The starting design was a 67-residue helical minibinder that laid helices 1 and 3 across a helical face of an ATP-cone domain-containing protein from Candidatus Woesebacteria.

Target: MTLAVLKRDGTTEDWDSEKVRRSIVSSGGTTEEGESITKLIEVWAHRFAENDVVKSVDVKAKVIELMKAVNSAFTTAYEEYQKVR

Starting binder: ESVLLRIAKSLIEKFKKSSSKKAKEAVKILKKIAEEIEKKGDNLDEKTFEDIADKLAIVLDLIAASQ

Backbone model:
Amino acid sequence: MTLAVLKRDGTTEDWDSEKVRRSIVSSGGTTEEGESITKLIEVWAHRFAENDVVKSVDVKAKVIELMKAVNSAFTTAYEEYQKVR
Amino acid sequence: ESVLLRIAKSLIEKFKKSSSKKAKEAVKILKKIAEEIEKKGDNLDEKTFEDIADKLAIVLDLIAASQ
């Protein structure tokens, strides 16, 4: 996988679907929500990426958008989780 | 119900009354996605899941562009 994530501090890291899945489940998503939404986010990120780079803020916003559709309480826990990362 | 169907239904409800051209197009695609998932049942095979995920990714871009 050649996709990379541009973080707010200007550094990049390789795309890691397991980080996305873990952040969803740790923030209160179900196992199925974590797995399904991670697959959708990966597909979306490949389409949205510019020169194989996607911004971490855009990934986080998209995770929140999708999780709000299935779990109204998710956003607060996810935002606290992202502060630690 | 599958997570993708739940997402599709939620987005349809959120944007069904939008006057934006891009939101209207997104809702049309979402309705086709929901129909396809309901026709094929709750146990989507991997290829069908990925095809629907591709269509949902396009919808997400349309929604972002509508705002």
């Amino acid at each position: 996988m050649t996709l990379a994530v541009l973080k707010r501090d200007g550094t990049t890291e390789d795309w890691d679907s397991e980080k996305v899945r873990r952040s969803i489940v740790s923030s209160g998503g179900t196992t199925e929500e974590g797995e399904s939404i991670t697959k959708l986010i990966e597909v979306w990120a490949h389409r949205f990426a510019e020169n194989d780079v996607v911004k971490s803020v855009d990934v986080k916003a998209k995770v929140i958008e999708l999780m709000k559709a299935v779990n109204s309480a998710f956003t607060t826990a996810y935002e606290e989780y992202q502060k630690v990362r | 119900e599958s997570v993708l169907l739940r997402i599709a239904k939620s987005l349809i409800e959120k944007f069904k009354k939008s006057s934006s051209k891009k939101a209207k197009e997104a809702v049309k695609i979402l309705k086709k996605i929901a129909e396809e998932i309901e026709k094929k049942g709750d146990n989507l095979d991997e290829k069908t899941f990925e095809d629907i995920a591709d269509k949902l990714a396009i919808v997400l871009d349309l929604i972002a562009a509508s705002q």

On helix 1, Val3 and Ile7 met target Ile37, while Arg6 formed a salt bridge with target Glu33. On helix 3, Leu56, Ala57 and Leu60 covered a hydrophobic patch formed by target Leu40, Trp44 and Leu66. All structures and binding changes here were computed, not measured in the lab. Each candidate was built on the best design so far, called the template.

The first candidate combined E46W, A53I and D61F. Binder Ala53 had rested on target Val43, Glu46 had grazed target Lys39, and Asp61 had brushed target Trp44 and Phe48. Predicted affinity sank far below the template's. Ile53 added target Leu40 and Phe61 leaned on both aromatic rings, while Trp46 found no steady partner. The added contacts did not explain the loss.

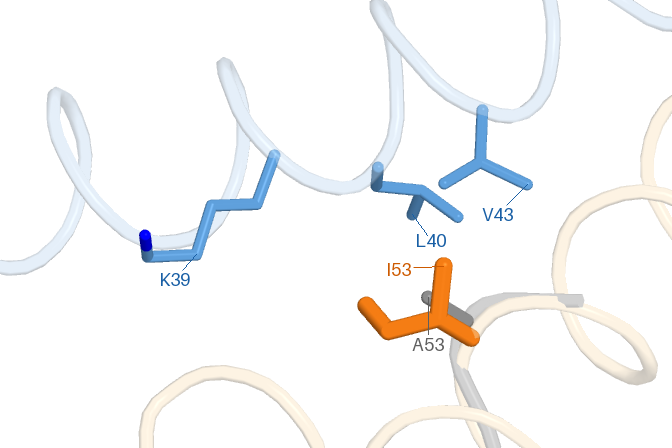
A53I beside target Lys39, Leu40 and Val43, with the old side chain gray, the new one orange and target residues blue. Here and below, any dashes link polar atoms that lie close in one sampled model; the text goes by what most predictions agree on, which may be fewer bonds.

Next came K28R, K40L and I58V. Both lysines sat on binder helix 2 without steady target contacts, and Ile58 lay against target Arg47. The computed verdict was improvement, and this became the template. Val58 kept the same partner and the other two stayed off the interface, so the contacts offered no clear reason.

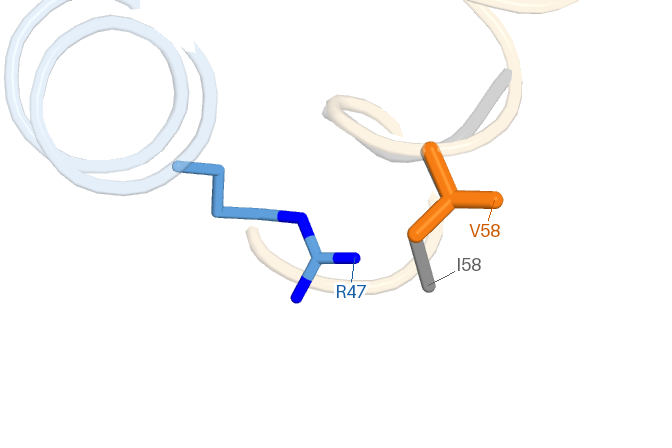
I58V beside target Arg47.

K21P changed another helix 2 lysine with no lasting target contact. It had essentially no effect on predicted binding and was not kept. The proline made no steady contact either, which probably explained the indifference.

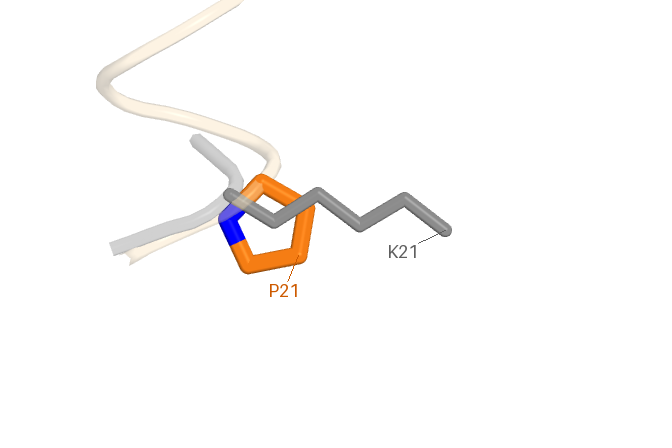
K21P, with no target residue near enough to draw.

S2A and R6L replaced a loop serine that skimmed target Glu32 and the arginine that bonded to target Glu33 and the Val70 backbone. The pair was expected to weaken the complex greatly. Leu6 retained only nonpolar contact with Val70, and hydrogen bonds from binder Ser10 and Asp61 also disappeared. Losing the salt bridge was a plausible cause, though R6L was not tested alone.

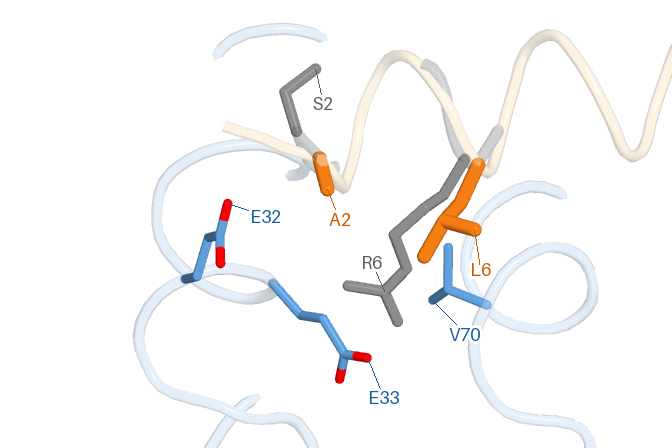
R6L and S2A with target Glu32, Glu33 and Val70.

L4F enlarged a helix 1 leucine that only just reached target Leu40. The variant was predicted to bind better and became the template. Phe4 settled against target Ser36 and Leu40, binder Leu60 also gained Leu40, and the backbone of binder Val3 bonded to target Glu32. The ring probably filled space that leucine had left open, outweighing contacts lost at binder Ala53 and Asp61.

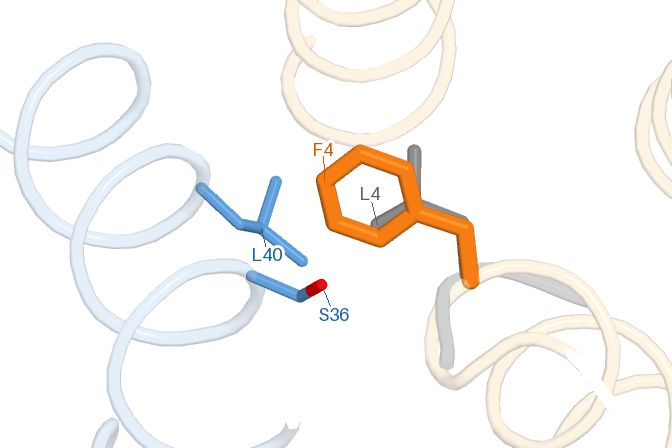
L4F with target Ser36 and Leu40.

F4E, A53I and V58A were modeled together, at positions touching target Ser36 and Leu40, Lys39, and Arg47, respectively. In the model, they appeared to impair binding. Glu4 hydrogen-bonded to Ser36 but left Leu40, Ile53 spread onto target Leu40 and Val43, and Ala58 scarcely reached Arg47. Trading a ring for a charge beside a hydrophobic patch may have contributed.

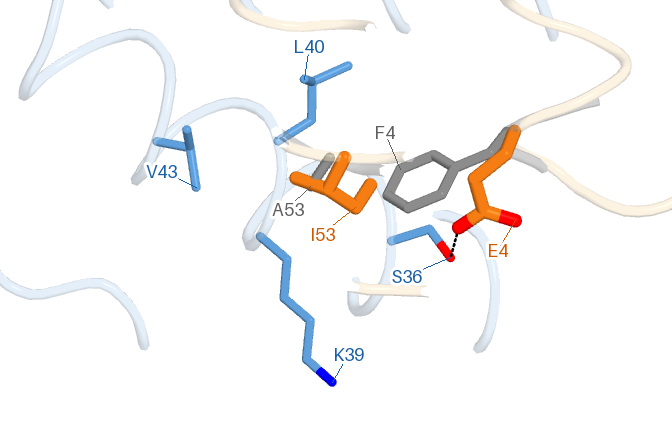
A53I and F4E with target Ser36, Lys39, Leu40 and Val43.

R6H and L56S altered the arginine contacting target Glu33 and Val70 and the leucine resting on target Leu40. This variant's predicted affinity fell far below the template's. It could not be placed reliably on the target, so its contacts were unknown. A shorter, mostly neutral histidine and a small polar serine may have loosened both binding helices at once.

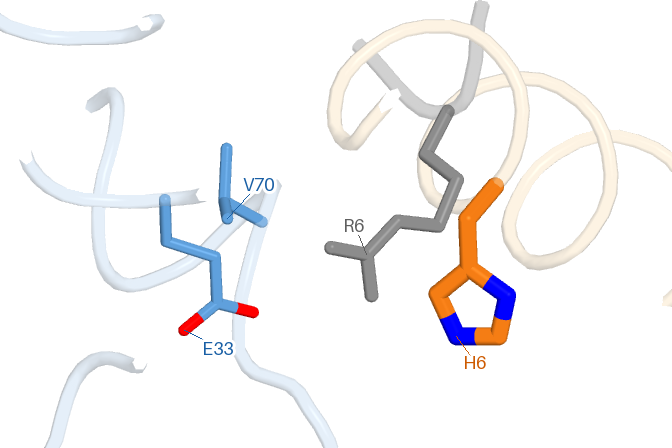
R6H with target Glu33 and Val70.

S2T added a methyl group to the loop serine at the edge of target Glu32. The predicted verdict was no real change, and the template stood. Thr2 made the same glancing contact, suggesting that the extra group had little to engage.

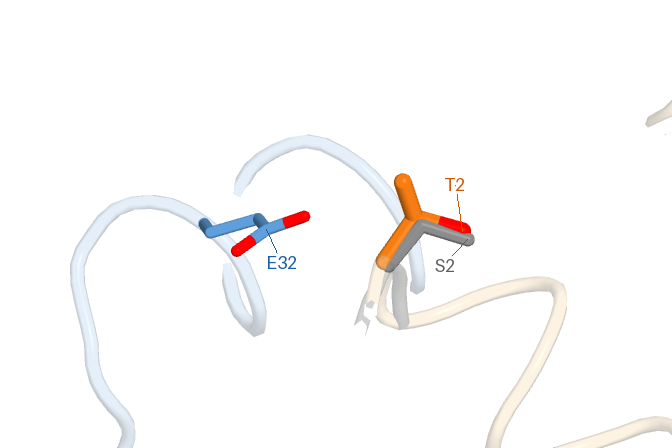
S2T beside target Glu32.

E50Q and D54E changed two acids on helix 3: Glu50 had a salt bridge to target Lys39, and Asp54 grazed target Val43. Together they improved predicted binding and were carried forward. Gln50 held Lys39 through a hydrogen bond, while Glu54 made fuller contact with Val43. Glutamate's extra methylene may have supplied the reach, but neither substitution was isolated.

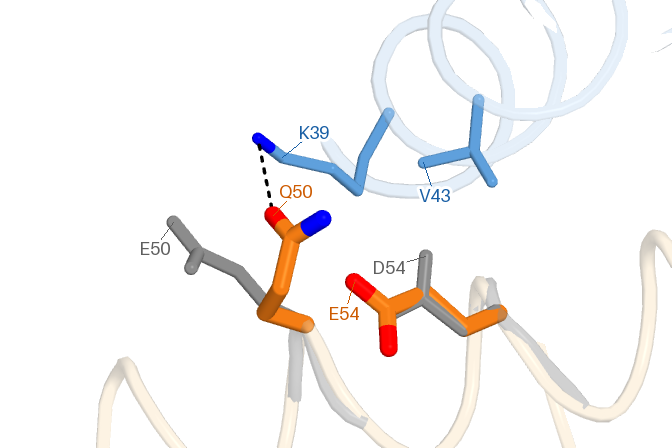
E50Q and D54E with target Lys39 and Val43.

V3T put a hydroxyl where valine nestled among target Glu32, Glu33, Ser36 and Ile37. It was expected to leave the complex about as stable, and was not adopted. Thr3 kept those neighbors and added a hydrogen bond to Glu32, which also paired with binder Arg6. Threonine's valine-like shape probably preserved the fit, with the new bonds perhaps only repaying the cost of shedding water.

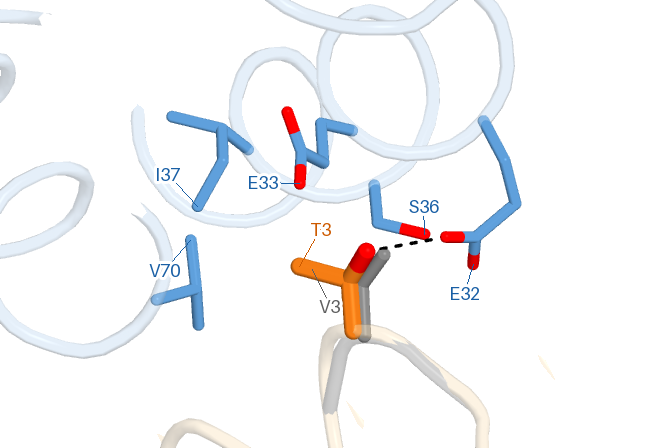
V3T with target Glu32, Glu33, Ser36, Ile37 and Val70.

V3H placed a ring at the same site, where the valine's backbone also bonded to target Glu32. This variant was predicted to bind far worse. His3 lost that bond and left target Ser36 and Ile37 for Val70, while binder Arg6 lost its bridge to target Glu33. The ring was probably too bulky for the niche.

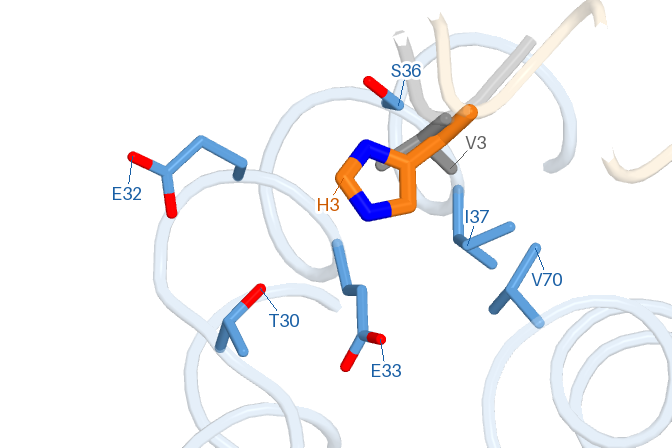
V3H with target Thr30, Glu32, Glu33, Ser36, Ile37 and Val70.

L60A trimmed the helix 3 leucine that spanned target Leu40, Trp44 and Leu66. As modeled, it appeared to impair binding severely. Ala60 merely brushed target Lys62, and binder Ala53 lost target Lys39. A methyl group likely could not cover the hydrophobic patch, and as a lone substitution this gave direct evidence for the importance of Leu60.

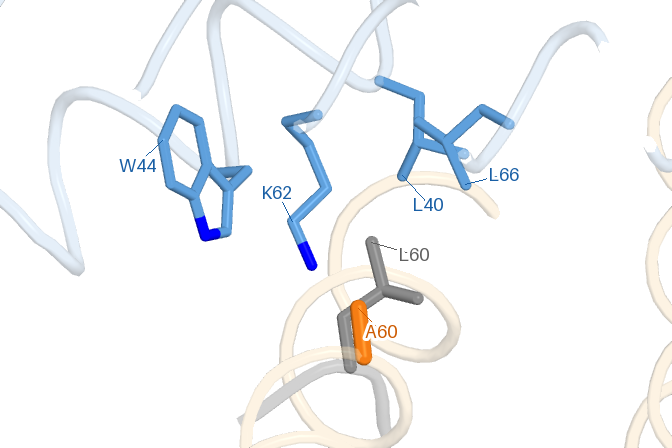
L60A with target Leu40, Trp44, Lys62 and Leu66.

S2T returned alongside I7L and K14Q. Binder Ser2 had skimmed target Glu32, Ile7 had touched target Ile37 and Val70, and Lys14 had no steady partner. Predicted affinity rose above the template's, and all three were kept. Leu7 exchanged Ile37 for target Leu66 and retained Val70, against which binder Arg6 no longer packed. Since S2T alone had been neutral and Gln14 stayed off the interface, a better fit at position 7 was the likeliest explanation, though unproven.

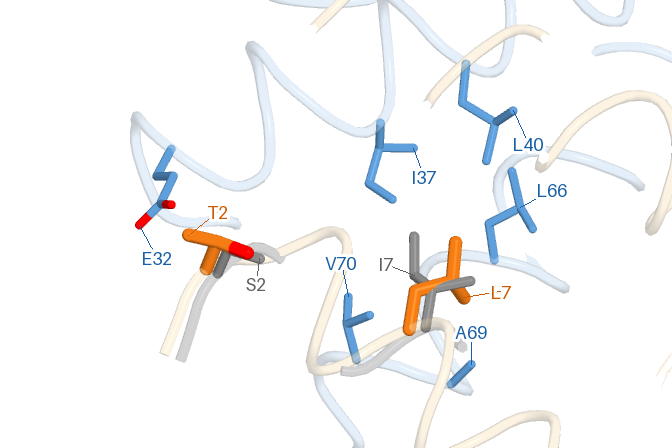
I7L and S2T with target Glu32, Ile37, Leu40, Leu66, Ala69 and Val70.

F49L and L60N replaced the ring lying on target Ser36 and Lys39 and the leucine covering the hydrophobic patch. The computed verdict was severe impairment. Leu49 kept only Lys39, and Asn60 left the patch to hydrogen-bond with target Lys62. As with L60A, the loss of nonpolar coverage was the likely problem.

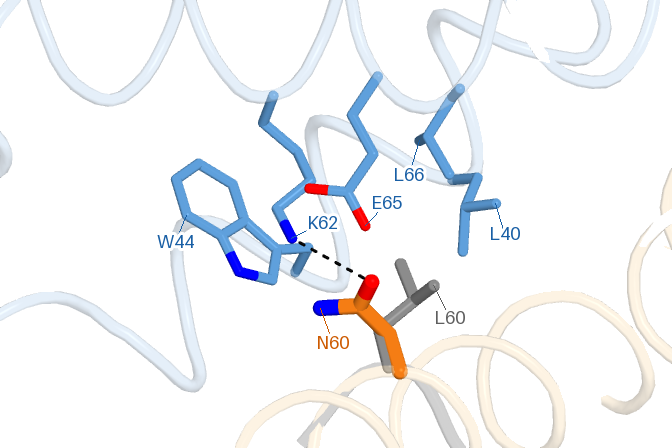
L60N with target Leu40, Trp44, Lys62, Glu65 and Leu66.

Another candidate carried F4W, L60K and D61S. Binder Phe4 and Leu60 had shared target Leu40, among other contacts, and Asp61 had formed a salt bridge with target Arg47. The set sharply weakened predicted binding, and no dependable bound arrangement emerged. A charge on the hydrophobic patch was a reasonable suspect, although the larger ring and the missing acid could also have mattered.

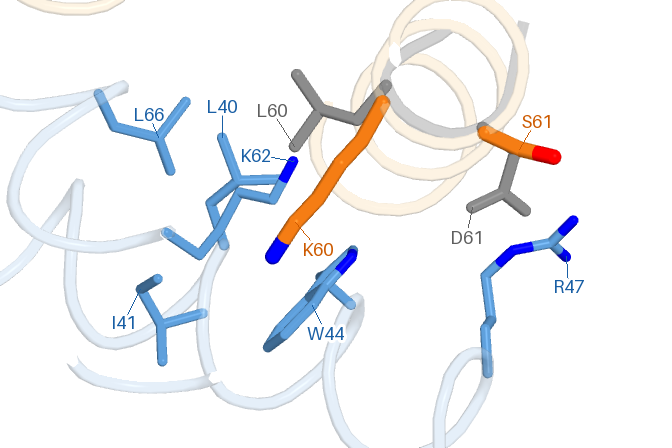
L60K and D61S, laid onto the earlier design's pose, with target Leu40, Ile41, Trp44, Arg47, Lys62 and Leu66.

K24R, F49K and E54Q changed a helix 2 lysine off the interface, the ring on target Ser36 and Lys39, and the glutamate on target Val43. They were expected to leave the complex's strength roughly unchanged, so the template stayed. Lys49 still touched Lys39 and Gln54 still touched Val43. Lys39 lost its bond to binder Gln50 but paired with binder Glu46, possibly in compensation.

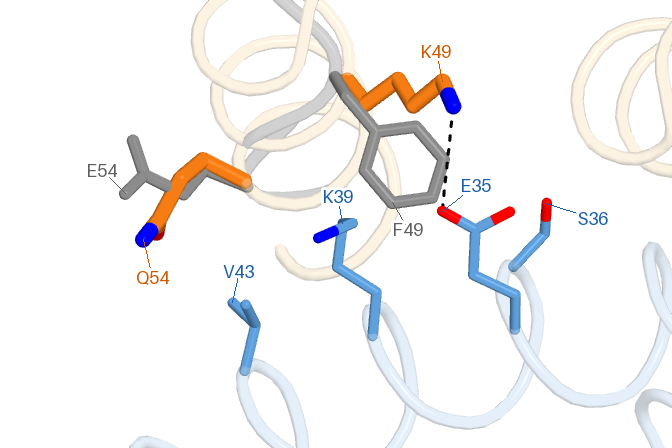
F49K and E54Q with target Glu35, Ser36, Lys39 and Val43.

F49K was then combined with S18N and V59A. Of the old residues, only Phe49 had steady contacts, with target Ser36 and Lys39. The variant was predicted to bind about as well and was set aside. Lys49 again kept Lys39, while binder Ala57 and Leu60 lost some packing. Position 49 apparently did not require a ring.

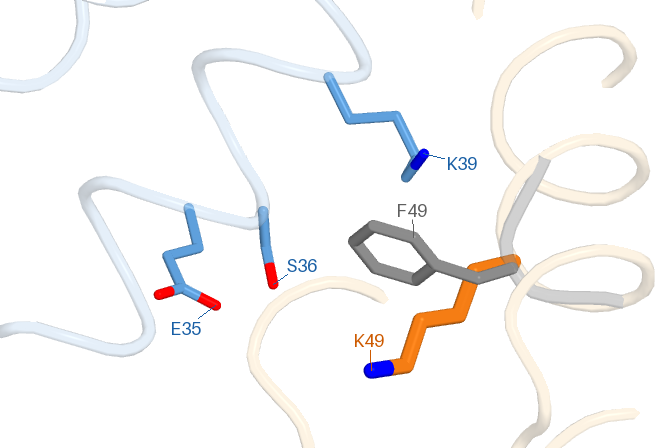
F49K with target Glu35, Ser36 and Lys39.

T2M, S10A and E54Y altered the threonine grazing target Glu32, the serine bonded to the backbone of target Ala69, and the glutamate on target Val43. Modeled binding appeared unaffected, and none was retained. Each position kept its neighbor, although Ala10 could not make the hydrogen bond. These sites seemed tolerant of quite different side chains.

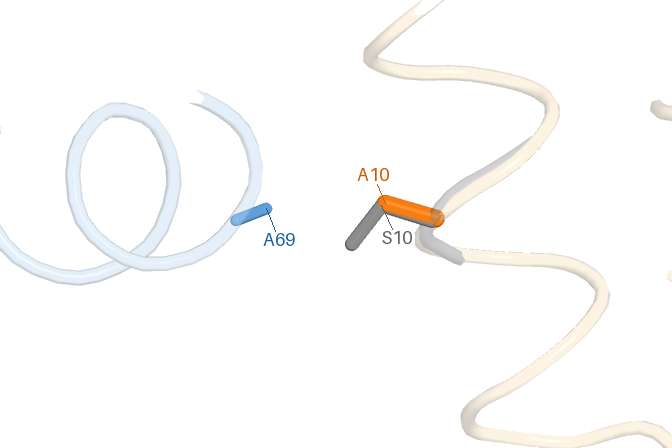
S10A beside target Ala69.

S10A was also paired with E46A, removing the hydroxyl bonded to target Ala69 and an acid that brushed target Lys39. Predicted affinity stayed about level with the template, which remained in place. Ala10 still rested on Ala69 and Ala46 had no steady contact, again suggesting that the serine's hydrogen bond contributed little.

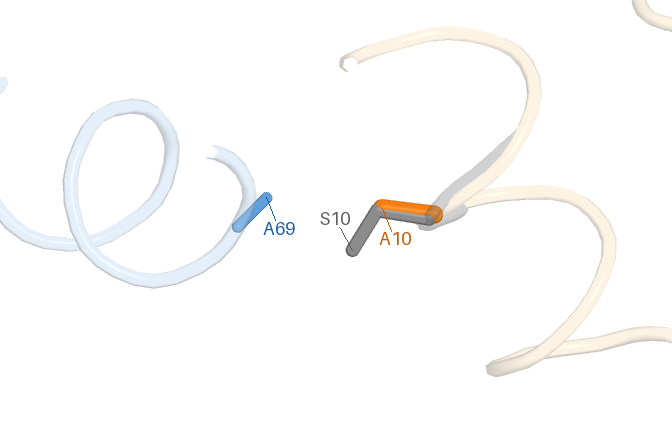
S10A with target Ala69.

The best design overall came from the S2T, I7L and K14Q candidate, which also carried L4F, K28R, K40L, E50Q, D54E and I58V. It was predicted to bind far better than the start, with a confidently modeled interface.

Final binder: ETVFLRLAKSLIEQFKKSSSKKAKEAVRILKKIAEEIEKLGDNLDEKTFQDIAEKLAVVLDLIAASQ

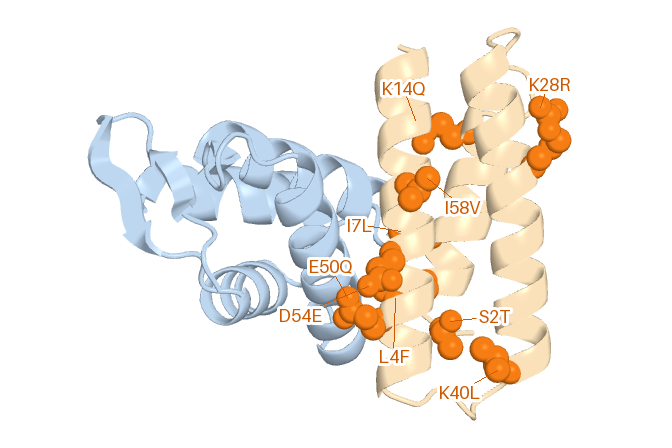
The final complex, with the target pale blue, the binder pale orange and side chains that differ from the start as orange spheres.

For this target, the predictions favored nonpolar coverage of its Leu40, Trp44 and Leu66. Binder Leu60 was central, supported by Phe4, Leu7, Leu56 and Ala57. Helix 1 also did best with a small branched residue, valine or threonine, at position 3, and with Arg6 paired to target Glu33. Along helix 3, the favored design set Gln50 against target Lys39, Glu54 against target Val43 and Asp61 against target Arg47. Binder positions 2, 10, 49 and 54 accepted some variety.

The clearest things to avoid were a bulky ring at position 3 and a small, polar or charged residue at position 60. Replacing Arg6, putting an acid at position 4, isoleucine at 53 or serine at 56 also accompanied weaker predicted binding, though only in combination with other substitutions. Extra contacts alone were no guarantee: the predictions favored side chains that fitted their sites while keeping the hydrophobic patch covered.